The target was a putative transcriptional regulator from Gammaproteobacteria.

Target sequence: MIPKRLKEARLHAKLTQEKLGVLAGLEEATAYSRLSHYENGTHKPTFELVCEFARVLDVPECYFYIVDDQFAQDVLELFRRKKIG

Starting minibinder sequence: MTWEEFKKKLEELKEKLESAETAEEAEKLFSEIFKDEVDEEAFEKYEAAEDAVNYYAIEKEFTPENKQKLLEKLEKIIA

All structures here were computed, and each outcome reflects a predicted interface rather than a measured affinity.

The first step made two swaps in the binder's third helix, Y to H at position 46 and E to Q at position 59. Y46 had rested against target T16, and E59 against target N40. The pair was expected to help, and the variant became the best design so far. H46 stayed against T16, while Q59 and binder N54 each gained a hydrogen bond to N40. Binder E40 lost its contact with target K14. A neutral amide may suit N40 better than a carboxylate does, although neither swap was tested alone.

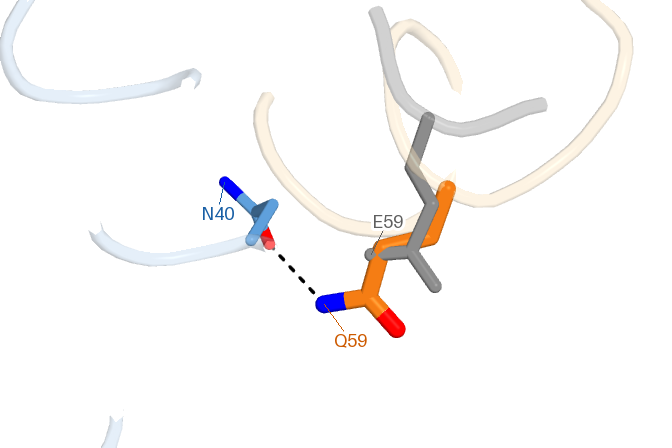
The swap of E to Q at position 59 beside target N40, with the old side chain in gray, the new one in orange and the target in blue. Here and below, any dashes link polar atoms that lie close in one sampled model; the text counts only contacts that most of the models share.

The next step combined E to K at position 27 with E to D at position 50. In the second helix, E27 had touched target Y32 and hydrogen-bonded to S33 and H37. In the third, E50 had formed a salt bridge with target R10 and lain against Q17, hydrogen-bonding to its backbone. By the model, the variant was far less likely to bind, and it could not be placed reliably. Either the reversed charge or the shortened acid could have been responsible.

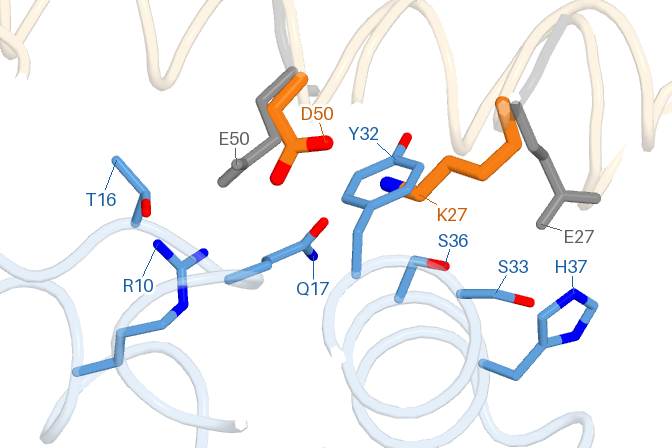
E to D at position 50 and E to K at position 27, overlaid on the earlier pose near target R10, Q17, Y32, S33 and H37.

A swap of S to G at position 31 removed a second-helix side chain that had sat against target Y32. This was expected to hurt badly, and the binder's position became uncertain. Glycine offers an aromatic ring little to lean on and may also have loosened the helix.

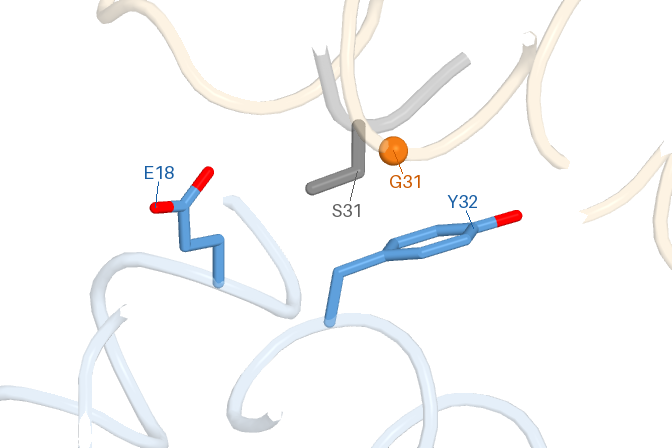
S to G at position 31, with target E18 and Y32.

Next, S to K at position 31 was paired with F to E at position 34. S31 had contacted target Y32, while F34, in a loop, had only grazed target E18. The model rated binding much less likely and found no dependable arrangement. Lysine may have crowded Y32, or the new acid may have been repelled by E18, but the step could not separate these effects.

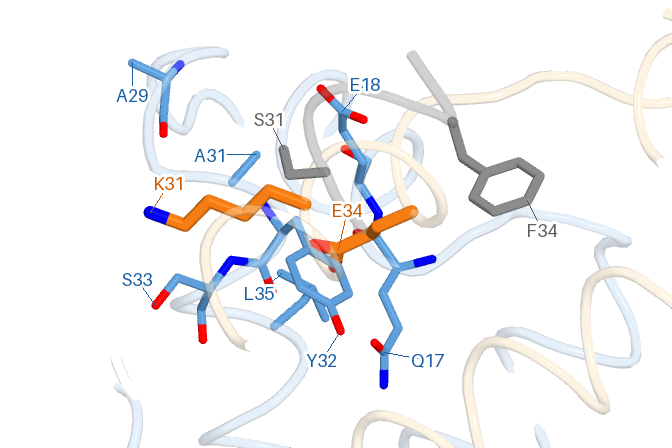
F to E at position 34 and S to K at position 31, overlaid on the earlier pose near target Q17, E18 and Y32.

The following step swapped E to T at position 47, in the third helix. E47 had formed a salt bridge with target R10 and pressed against L11. The swap was expected to help greatly and was carried into the best design so far. T47 made only marginal contact with L11, so new contacts did not explain the gain. Binder E50 already paired with R10, and a second long acid beside a hydrophobic leucine may have cost more than it contributed.

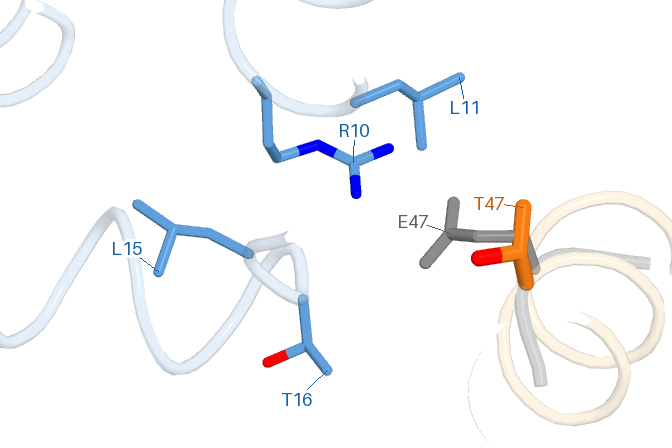
E to T at position 47, with target R10, L11, L15 and T16.

In the fourth helix, L to F at position 74 replaced a residue with no consistent target contact. The predicted likelihood of binding was essentially unchanged, and the swap was not kept. F74 also stayed clear of the target, which probably explains the lack of effect.

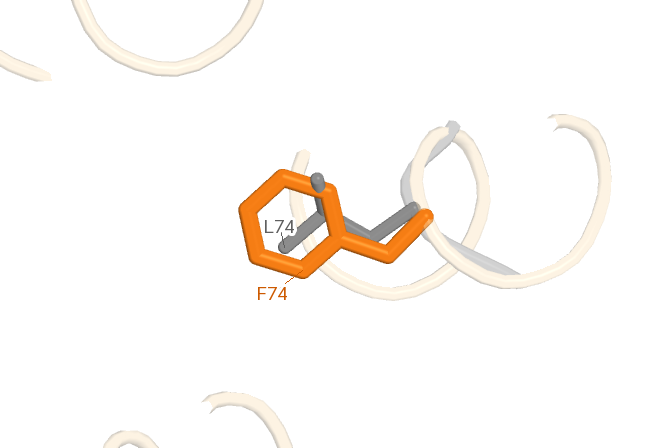
L to F at position 74, with no target residue near enough to be drawn.

S to G at position 31 was then tried on the design carrying T47, where the serine still lay against target Y32. By the model, binding was far less likely, and no trustworthy pose emerged. The gain at position 47 apparently did not make this serine dispensable.

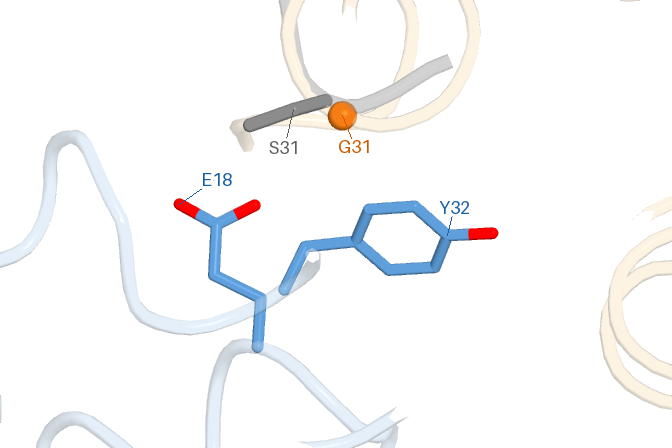
S to G at position 31, shown beside target E18 and Y32.

Another step swapped F to K at position 43, in the third helix. The phenylalanine had nestled against target L11, K14 and L15. The swap was expected to hurt severely, and the model could not settle on a complex. The leucines and the hydrocarbon stem of K14 offer a largely nonpolar surface, where a lysine would probably bury its charge close to another positive group.

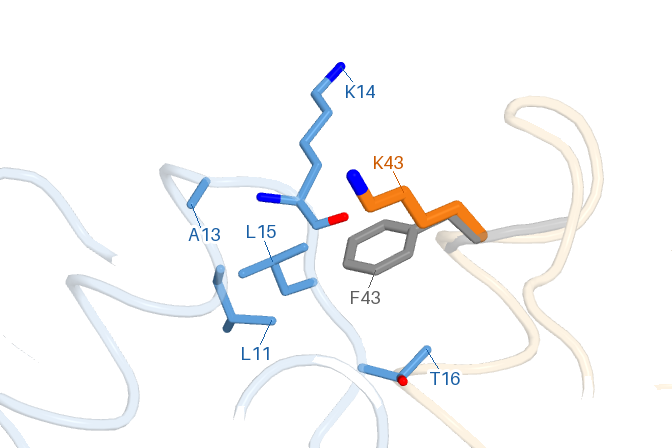
F to K at position 43, overlaid on the earlier pose near target L11, K14, L15 and T16.

A swap of K to N at position 35 altered a loop residue that had lightly brushed target E18. The variant was much less likely to bind, by the model. N35 remained at the fringe of E18. Binder F34 came against target Y32, while S31 lost its contact with Y32 and I58 lost its contact with target S36. Removing a positive charge near E18 may have weakened a useful attraction and let the interface shift.

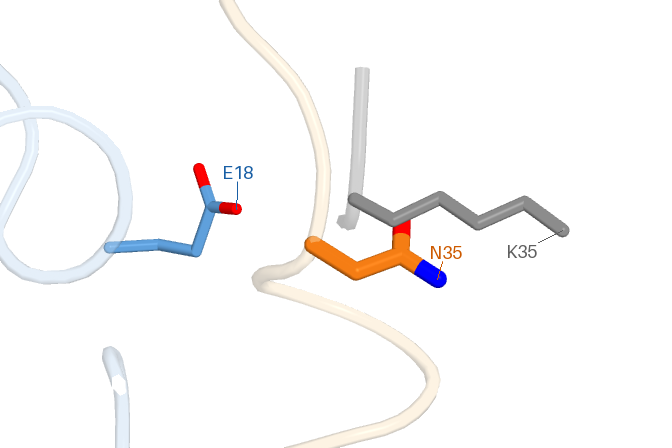
K to N at position 35, with target E18.

The next swap was D to Q at position 51, where the third-helix aspartate had formed a salt bridge with target K7. It was expected to hurt considerably, and the binding arrangement was left unresolved. Glutamine can hydrogen-bond, but it is longer and uncharged, so loss of the ion pair was the likely cause.

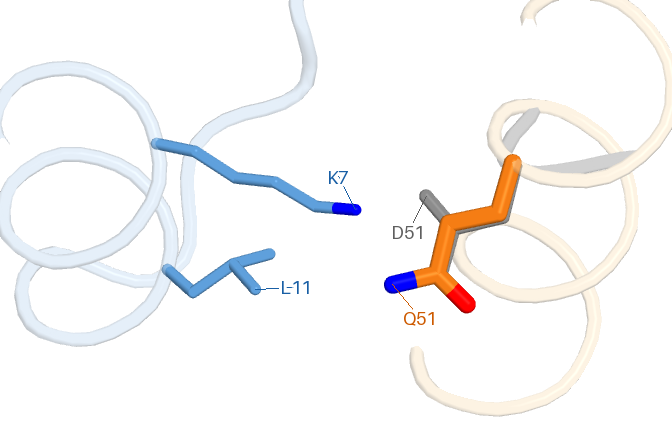
D to Q at position 51, overlaid on the earlier pose near target K7 and L11.

One step joined E to R at position 27 with F to W at position 43. E27 had hydrogen-bonded to target S33 and H37 and lain against the histidine, while F43 had covered target L11, K14 and L15. The model made binding far less likely and gave no reliable placement. Arginine cannot accept hydrogen bonds as glutamate does, and tryptophan may have been too bulky, but their contributions could not be distinguished.

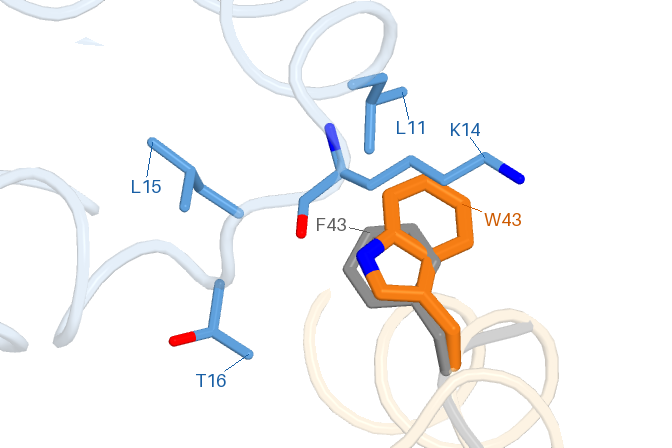
F to W at position 43, overlaid on the earlier pose near target L11, K14, L15 and T16.

Swapping F to A at position 43 reduced the side chain facing target L11, K14 and L15 to a methyl group. This was expected to hurt greatly, and the model was unsure where the binder sat. Alanine added no charge and could hardly clash, which suggested that the ring's own packing mattered.

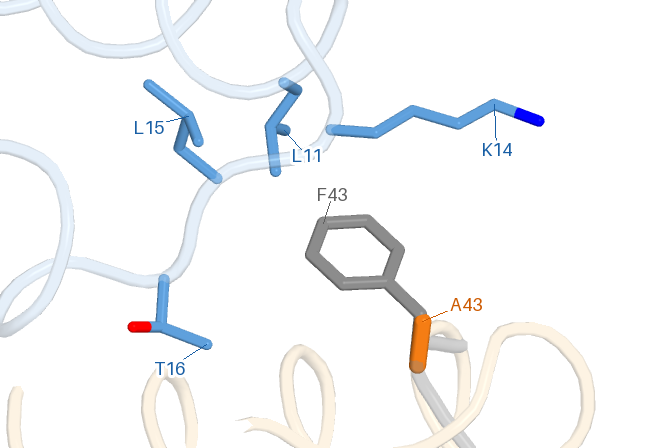
F to A at position 43, superimposed on the earlier pose with target L11, K14, L15 and T16.

The adjacent loop residue was then swapped, A to V at position 42. The alanine had made no persistent contact with the target. By the model, the variant was more likely to bind, and it became the best design so far. V42 made no persistent contact either, so the contacts did not account for the result. The larger side chain may have steadied the binder just ahead of F43.

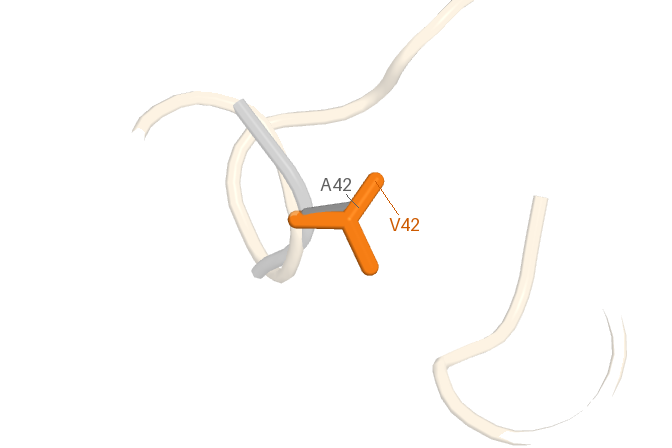
A to V at position 42, with no target residue within drawing range.

Q to G at position 59 removed the amide that had rested against target N40 and hydrogen-bonded to it. The swap was expected to hurt and was not retained. G59 scarcely reached N40. Binder N54 also lost its packing against N40, and I58 its contact with target S36, although E27 gained a hydrogen bond to target S33. The glutamine probably helped seat this part of the third helix.

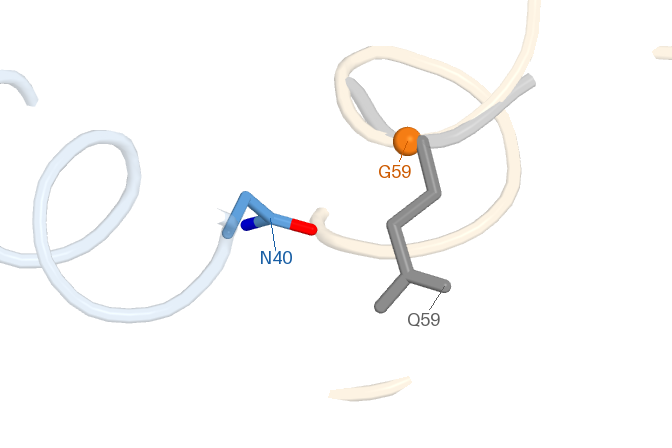
Q to G at position 59, with target N40.

A further step combined S to V at position 31 with E to T at position 37. S31 had leaned on target Y32, and the loop residue E37 had only skimmed target K19. Binding became much less likely, by the model. V31 touched both E18 and Y32 on the target, while T37 had no lasting contact. Binder E27 gained a hydrogen bond to target S33, but binder K35 lost a salt bridge it had been making with E18. Valine may have intruded on that pairing, though the loss of the acid near K19 could also have contributed.

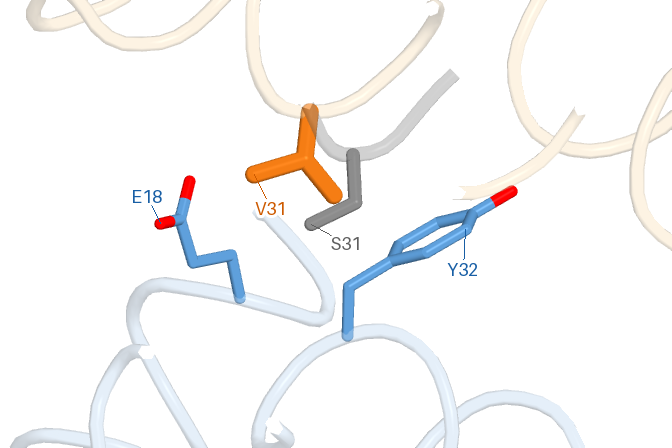
S to V at position 31, with target E18 and Y32.

E to S at position 27 shortened a side chain that had lain against target H37 and hydrogen-bonded to it. The swap was expected to hurt substantially. S27 touched target Y32 instead. Binder N54 gave up its hydrogen bond and packing with target N40 and bonded to Y32 and S36, while the salt bridge between binder K35 and target E18 disappeared. Serine was probably too short to reach H37, and the rearranged contacts did not appear to compensate.

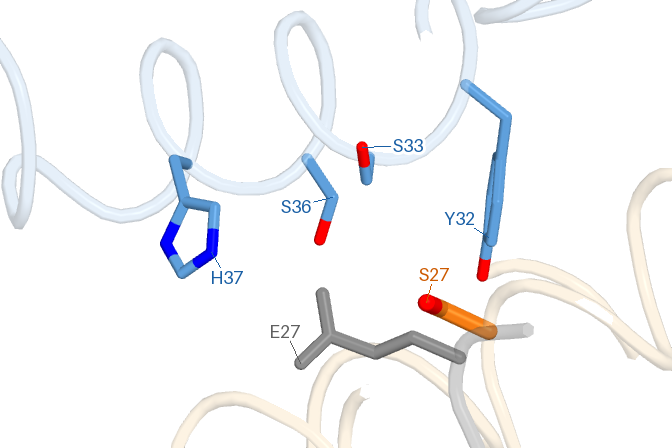
E to S at position 27, with target Y32, S33, S36 and H37.

E to A at position 50 replaced the acid that had paired with target R10, lain along Q17 and hydrogen-bonded to the Q17 backbone. By the model, the variant was far less likely to bind, and its pose was uncertain. Alanine could supply neither polar interaction. Together with the earlier variant containing aspartate, this was consistent with a need for glutamate's charge and reach, although only alanine was tested alone.

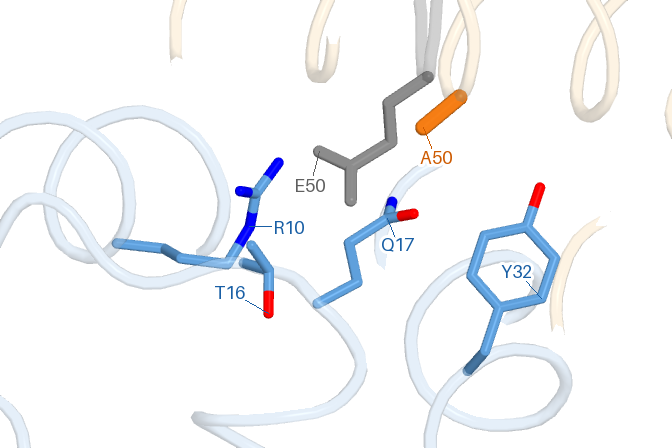
E to A at position 50, with target R10, T16, Q17 and Y32.

A swap of F to I at position 43 put a branched aliphatic side chain where the ring had met target L11, K14 and L15. It was expected to hurt heavily, and no convincing complex was obtained. Hydrophobicity alone seemed insufficient. Across the replacements tried here, the likeliest explanation was that this surface suited the size and flat shape of phenylalanine.

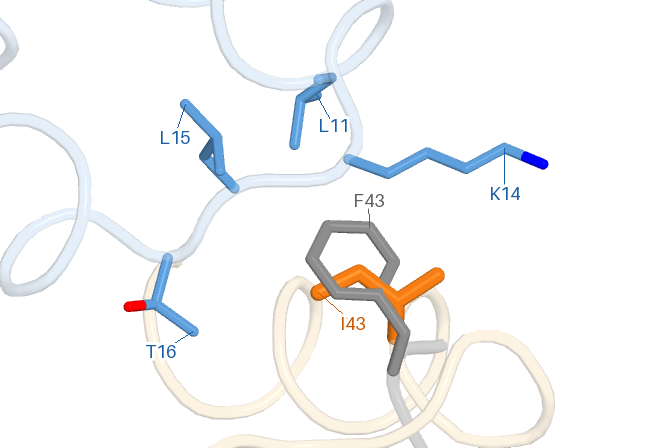
F to I at position 43, with target L11, K14, L15 and T16.

The best design overall carried four swaps: A to V at position 42, Y to H at position 46, E to T at position 47 and E to Q at position 59. By the model, it was far more likely to bind than the starting design, and its interface was predicted with confidence.

Final sequence: MTWEEFKKKLEELKEKLESAETAEEAEKLFSEIFKDEVDEEVFEKHTAAEDAVNYYAIQKEFTPENKQKLLEKLEKIIA

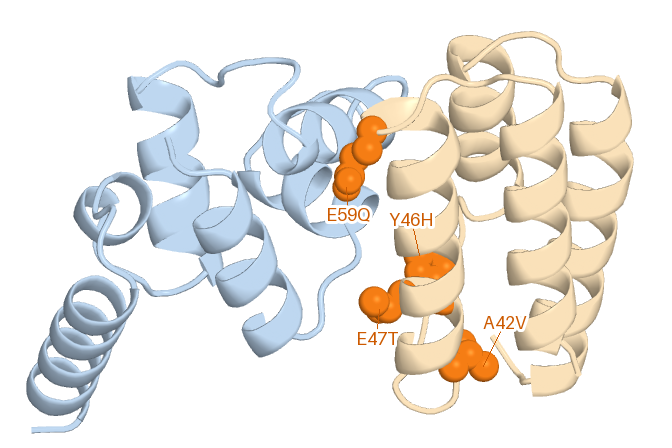
The final complex, with the target in pale blue, the binder in pale orange and the side chains that differ from the start as orange spheres.

For this target, the predictions favored a third helix presenting F43 to target L11, K14 and L15, with the acids E50 and D51 meeting target R10 and K7. They preferred threonine to another glutamate at binder position 47, and valine to alanine at position 42, outside the contact surface. Around target N40 they favored the binder's neutral amides N54 and Q59. In the final complex, binder I58 also lay against target S36, H37 and N40, binder V38 and H46 against target T16, and binder F30 against target Y32, though none of these was varied alone.

In the second helix and the loop after it, the predictions favored E27 reaching target H37, a small serine at position 31 beside target Y32, and a positive K35 opposite target E18. They argued against replacing F43, removing the charge at positions 27, 35, 50 or 51, and placing glycine at positions 31 or 59. Larger side chains at position 31 also fared poorly in the model, though only in combination with other swaps.